# Variants of a nanobody against a DUF3489 domain-containing protein

The target is a DUF3489 domain-containing protein from Erythrobacteraceae.

Target sequence: MARSAKAISNPVITDSPLPRPSKIDAVIALLRRSEGATLGEIIDQTGWQPHSTRAVLTGLRKKGHTLEKAKRDEVTCYRIAEPA

Starting nanobody, numbered sequentially along the chain: QVQLVESGGGMVQPGGSLRLSCAASGFTDYLSEMSWVRRAPGKGPEWVSTIDLFDGDINYADSVKGRFTISRDNAKNTLYLQMNSLKPEDTALYYCAAPDYRTFRSHWGQGTQVTVSS

Modelled complex:
Amino acid sequence: MARSAKAISNPVITDSPLPRPSKIDAVIALLRRSEGATLGEIIDQTGWQPHSTRAVLTGLRKKGHTLEKAKRDEVTCYRIAEPA
Amino acid sequence: QVQLVESGGGMVQPGGSLRLSCAASGFTDYLSEMSWVRRAPGKGPEWVSTIDLFDGDINYADSVKGRFTISRDNAKNTLYLQMNSLKPEDTALYYCAAPDYRTFRSHWGQGTQVTVSS
């Protein structure tokens, strides 16, 4: 049995999920569906203005995420790609 | 990276008031909301209040509604929680938290202690 290290400082809380899902968590859940989400569906979920919603999508495309575009009945649809 | 630093905690008697602050620094471009979360002794984290940074939408837990007010100073990048009519059950470590939509992680401060007792 390993001895405990001496406590040095206040506990550090990192990477813990929020106890209440954020609007971003809801957007990510929509984008992870197999059908993804349209801009309108994201706006309906969040209540954000279109320009704010586009800014979030742009931020998700930067490093760390692959955001795919497709058409669903001539409407652009976005999806987070998950490699097999 | 984002750094959140809470301050303003202390000891107060029931019925008293405190104002908590959370200073945000670093690269905050990918934050969409900021929240107050508290953890009472022996309990799990409890959501307290949130302000949406895109549209200003504000929400409170029922247990604090009418007593607590969240606000933000955009120029100082600082979140506030005005706590009035404090009760012993408000005793907790209060954290500022902000989800980051670039990394899918939430940033947390180290917390500030609020103790409400006679």

All structures and binding effects described here are computed, and none is measured.

(1) The first design carries F54M+R102K. In the starting binder, F54 of CDR2 rests against target W48, S52 and V56, while R102 of CDR3 makes a backbone hydrogen bond to target H65. The mutations leave the predicted hold on the target looser. No reliable pose emerges, so loss of the aromatic ring is only a possible cause, inseparable from the change at 102.

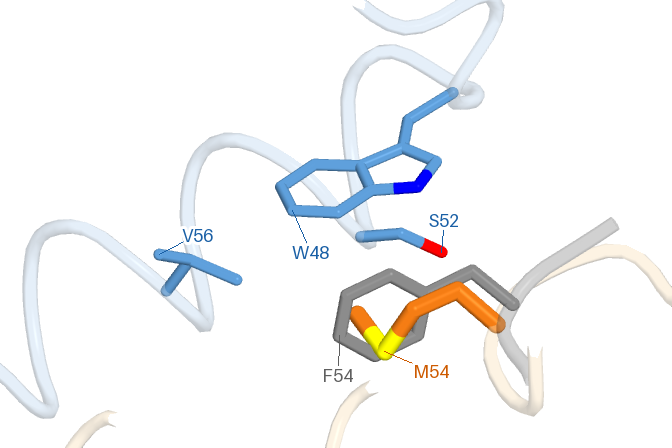
F54M beside target W48, S52 and V56, with the old side chain gray, the new one orange and target residues blue. These views use one predicted model apiece and draw its polar contacts as dashes; a bond that most other predictions lack is treated as absent in the text.

(2) P99L+F104M alters CDR3, where P99 touches target L18 and F104 lies among target I28, R32, L60, H65 and I80. The complex is predicted to be less tight than with the starting design. The variant cannot be placed with confidence, but exchanging rigid rings for flexible side chains may spoil the fit of the loop.

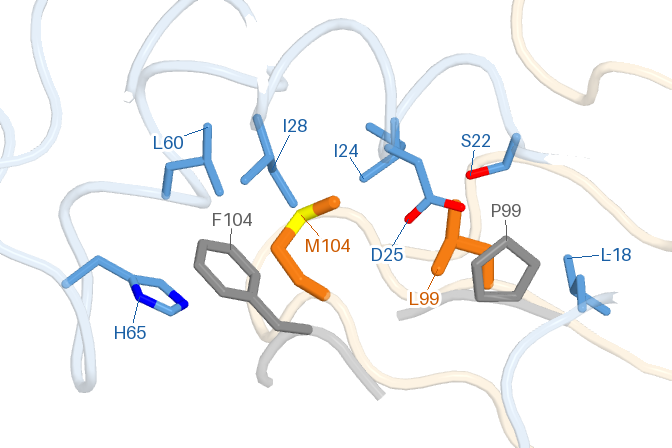
P99L+F104M laid onto the earlier pose, with target L18, I28, L60 and H65.

(3) F104R alone puts a positive charge in that largely nonpolar patch around target I28 and L60. The predicted consequence is roughly preserved binding, and the starting design remains the best so far. R104 still meets target I28, L60 and H65, and binder L93 gains contact with target N10. The arginine's long hydrocarbon stem may substitute for the ring, although its charge sits near the likewise positive target R32.

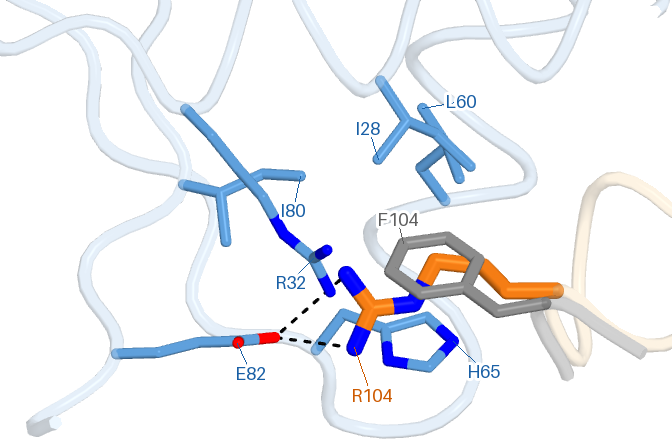
F104R among target I28, R32, L60, H65, I80 and E82.

(4) E33S shortens a CDR1 residue that lies against target S22. This variant is dropped, as it is predicted to bind far worse. Serine may be too short to maintain the contact, though there is no dependable pose to confirm this.

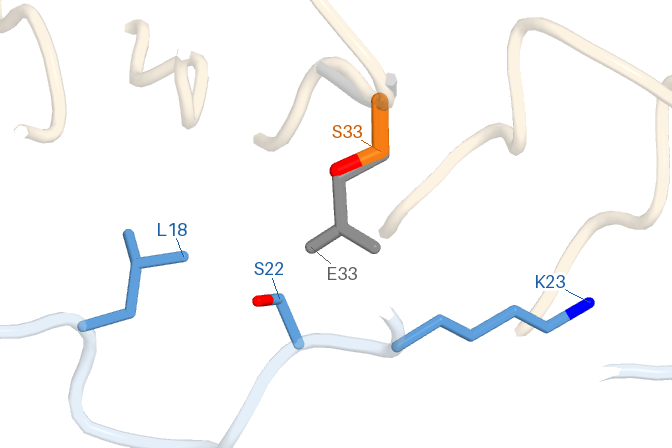
E33S laid onto the earlier pose, with target L18, S22 and K23.

(5) Y30D replaces the CDR1 tyrosine that covers target G59. It leaves the computed grip much looser than that of the starting design, and the new contacts are uncertain. A glycine exposes a flat stretch of helix, which probably suits a ring better than a small, charged group.

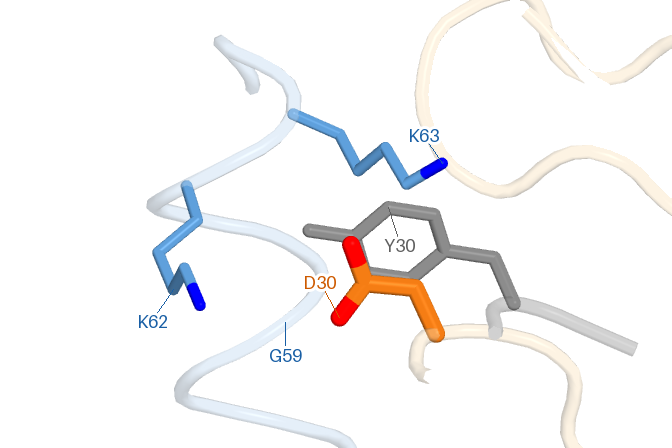
Y30D near target G59, K62 and K63.

(6) R105N+S106N changes adjacent CDR3 residues: R105 forms a salt bridge with target D15, and S106 only grazes target D15, S16 and L18. The modelled complex is tighter than the starting one, making this the best design so far. N105 keeps contact with target D15 without the salt bridge. N106 pairs backbone to backbone with target D15, hydrogen bonds to the backbone of target S16 and leans on target L18, while binder P45 reaches target P19. The bonds at 106 plausibly secure this target loop, but this comparison cannot separate the mutations.

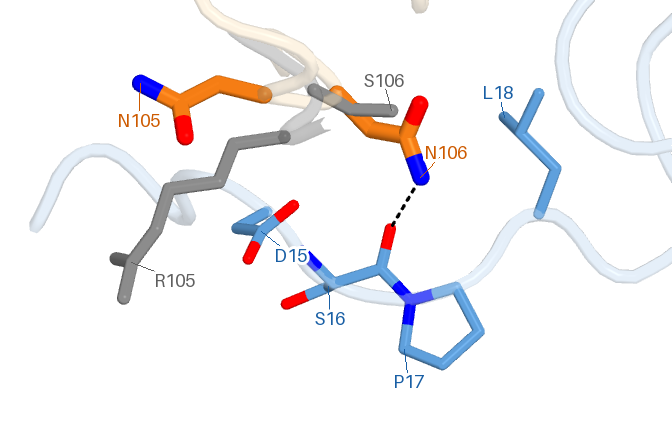
R105N+S106N along target D15, S16, P17 and L18.

(7) N106Y puts a large ring in place of the asparagine bonded to target D15 and S16. The expected consequence is weakened binding relative to design 6. Y106 lies on target P17 and L18 and hydrogen bonds to target S22 and D25, but the pose shifts. Binder P99 leaves target L18 and S22, and binder W108 loses its bond to the backbone of target S16. Accommodating tyrosine apparently costs more than its new contacts return.

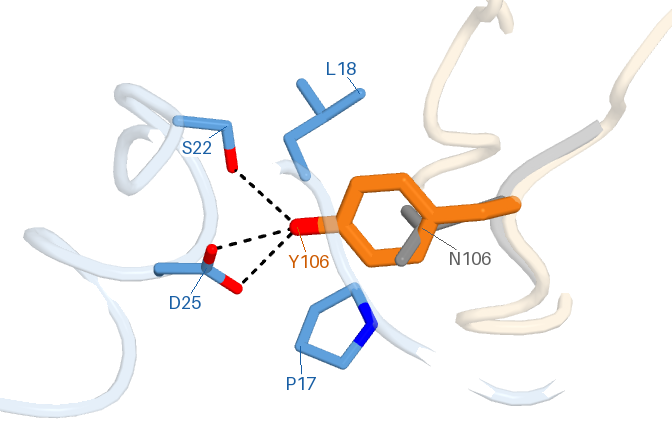
N106Y with target P17, L18, S22 and D25, the old binder laid onto the new pose.

(8) D52L+N106T changes the same asparagine together with D52 of CDR2, which forms a salt bridge with target K23 and a hydrogen bond with target W48. The variant is set aside, with far worse predicted binding. Its pose is unresolved, but leucine can make neither polar interaction, and branched threonine may disturb the backbone pairing with target D15.

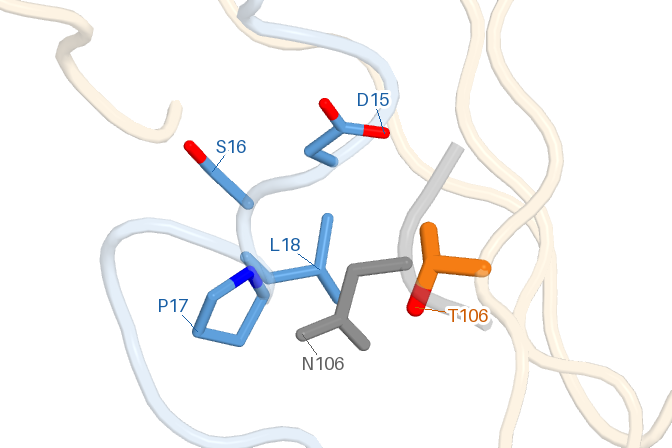
N106T beside target D15, S16, P17 and L18.

(9) P99L+F104E returns to CDR3. In design 6, P99 touches target L18 and S22, and F104 touches target I24, I28, G59, L60 and K63. The pair leaves the predicted hold far looser, with no trustworthy pose. A carboxylate is probably costly to bury against this patch, although P99L, shared with design 2, may also contribute.

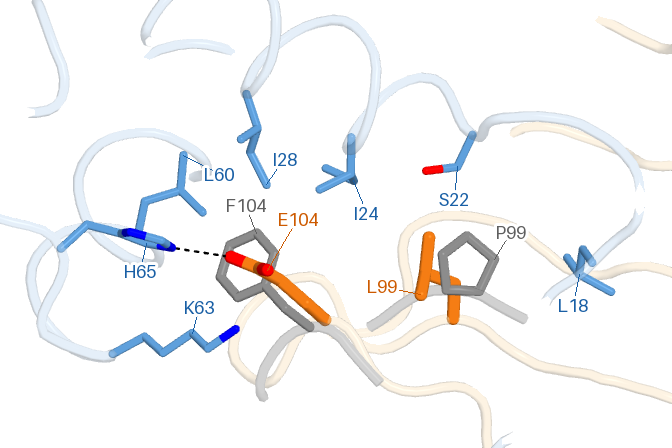
P99L+F104E with target L18, S22, I24, I28, L60 and K63.

(10) D52Y+N106S replaces the aspartate paired with target K23 and W48, and restores serine where asparagine bonds to target D15 and S16. The complex is computed to be much less tight than with design 6. No clear arrangement emerges. As in design 8, losing the charge at 52, the amide at 106 or both could be responsible.

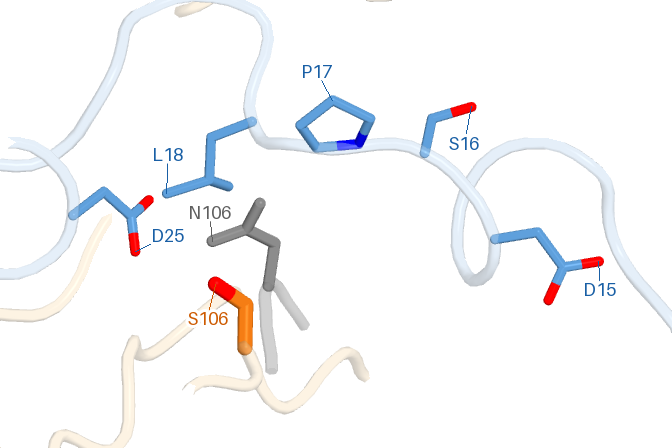
N106S near target D15, S16, P17, L18 and D25.

(11) Y101V+N106D shrinks the CDR3 tyrosine lying on target I24, A55 and V56, and makes the asparagine beside target D15 acidic. The predicted consequence is greatly weakened binding. Without a reliable pose the reasons remain conjecture: valine may leave the helical surface uncovered, and aspartate may repel target D15.

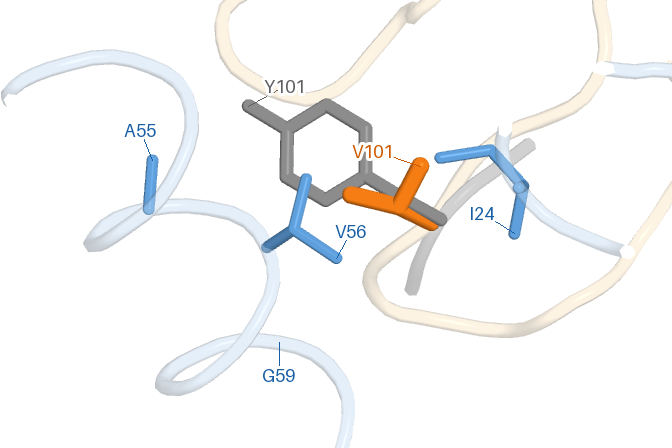
Y101V against target I24, A55, V56 and G59.

(12) F104R+N105R replaces the phenylalanine on the target's I28 and L60 patch and the asparagine touching target D15. The variant is predicted to bind better than design 6 and is kept as the best design so far. R104 contacts target I28 and hydrogen bonds to target H65, despite the nearby charge of target R32. R105 recovers its salt bridge with target D15, a plausible source of the gain, and binder R102 now meets target K62. This design differs from design 3 only by S106N, which supports a benefit from that asparagine.

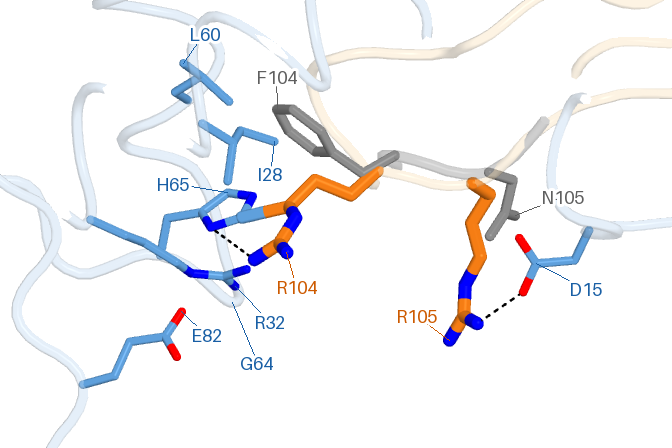
F104R+N105R with target D15, I28, R32, L60 and H65.

(13) P99R puts a long, charged side chain where proline sits against target L18 and S22. It leaves the modelled hold far looser than in design 12. R99 touches target I24 and forms a salt bridge with target D25, and binder E33, W47 and D55 gain contacts. However, target K23 loses its salt bridge with binder D52 and its backbone hydrogen bond with binder E33, while binder F54 leaves target S52. These losses, perhaps with that of proline's rigidity, seem to outweigh the gains.

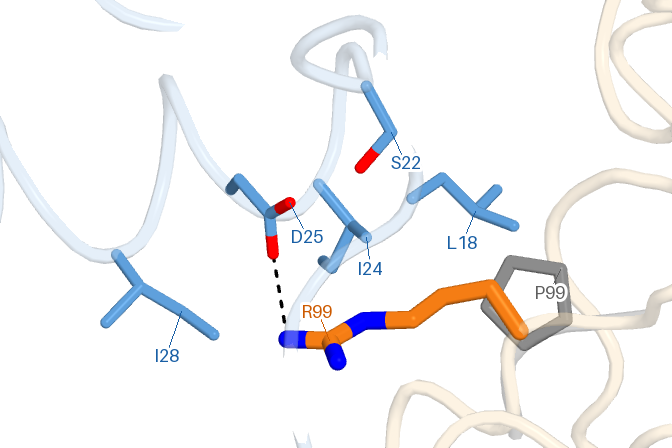
P99R among target L18, S22, I24, D25 and I28.

(14) T50I+R104F changes a CDR2 threonine that only brushes target R20, and the arginine contacting target I28 and H65. The predicted complex is much less tight than with design 12. I50 remains marginal to the interface, F104 rests on target I28, L60 and H65 without the hydrogen bond, and binder R102 parts from target K62. These modest changes do not explain so large a loss, particularly as the two residues at 104 fare alike in design 3.

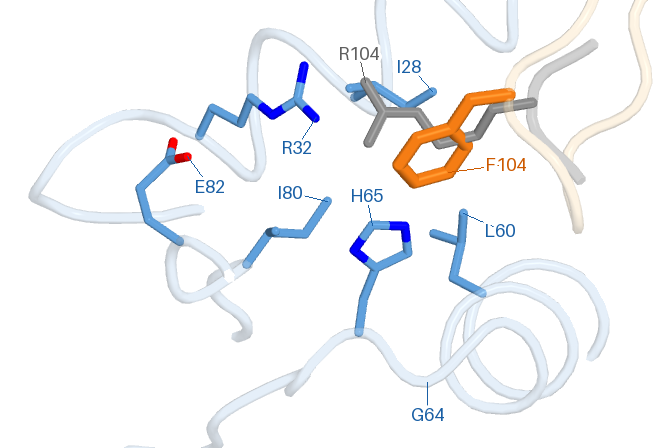
R104F beside target I28, R32, L60 and H65.

(15) Y30W+D57Y enlarges the ring over target G59 and replaces a CDR2 aspartate that, in design 12, scarcely reaches target K23. The computed consequence is sharply weakened binding, and the pose is uncertain. Tryptophan may be too bulky, or the lost negative charge near target K23 may matter even without close contact.

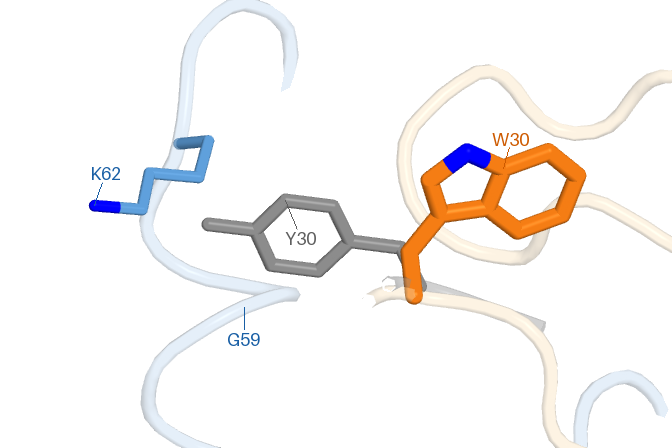
Y30W laid onto the earlier pose, with target G59 and K62.

(16) D55E lengthens a CDR2 residue that forms a salt bridge with target K23. The variant is kept, as it is predicted to bind better than design 12. E55 gives up the salt bridge to lie against target W48 and Q49 and hydrogen bond to the latter's backbone. Binder E33 gains contact with target K23, and binder W108 bonds to the backbone of target I13. The extra methylene probably supplies the reach, while binder D52 and D57 still balance the lysine's charge.

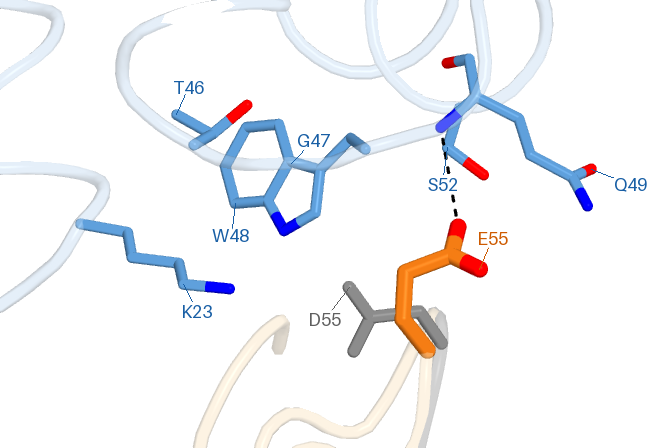
D55E with target K23, W48 and Q49.

The best design overall is design 16, which carries D55E+F104R+S106N relative to the start. It is predicted to bind far better than the starting nanobody, with moderate confidence in the modelled interface.

Final sequence: QVQLVESGGGMVQPGGSLRLSCAASGFTDYLSEMSWVRRAPGKGPEWVSTIDLFEGDINYADSVKGRFTISRDNAKNTLYLQMNSLKPEDTALYYCAAPDYRTRRNHWGQGTQVTVSS

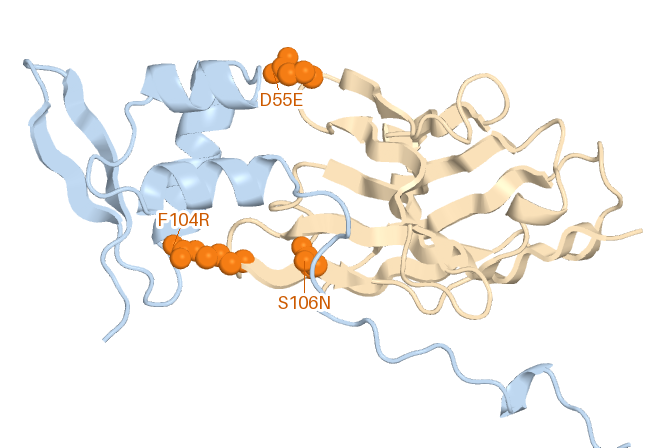
The final complex, with the target pale blue, the binder pale orange and side chains that differ from the start as orange spheres.

Along the target's I13 to R20 loop, the predictions favor a binder with asparagine at 106 to hydrogen bond with the backbone, and proline at 99 against target L18. In the best design, binder R105 pairs with target D15, and framework residues V37, W47, Y95 and W108, which are never varied, support the same loop.

Around target S22, K23 and W48, the predictions favor acidic binder side chains: glutamate at 33 and 55, and probably aspartate at 52 and 57. Aromatic Y30, F54 and Y101 meet the target's helical face and its edges, although the evidence for 52, 54, 57 and 101 comes only from paired mutations. Binder position 104 appears to need a large side chain that covers target I28 and L60, with arginine faring at least as well as phenylalanine.

The clearest changes to avoid, each predicted to weaken binding by itself, are Y30D, E33S, P99R and N106Y. The last two suggest that a new salt bridge or hydrogen bond is a poor exchange when the side chain that makes it displaces established contacts.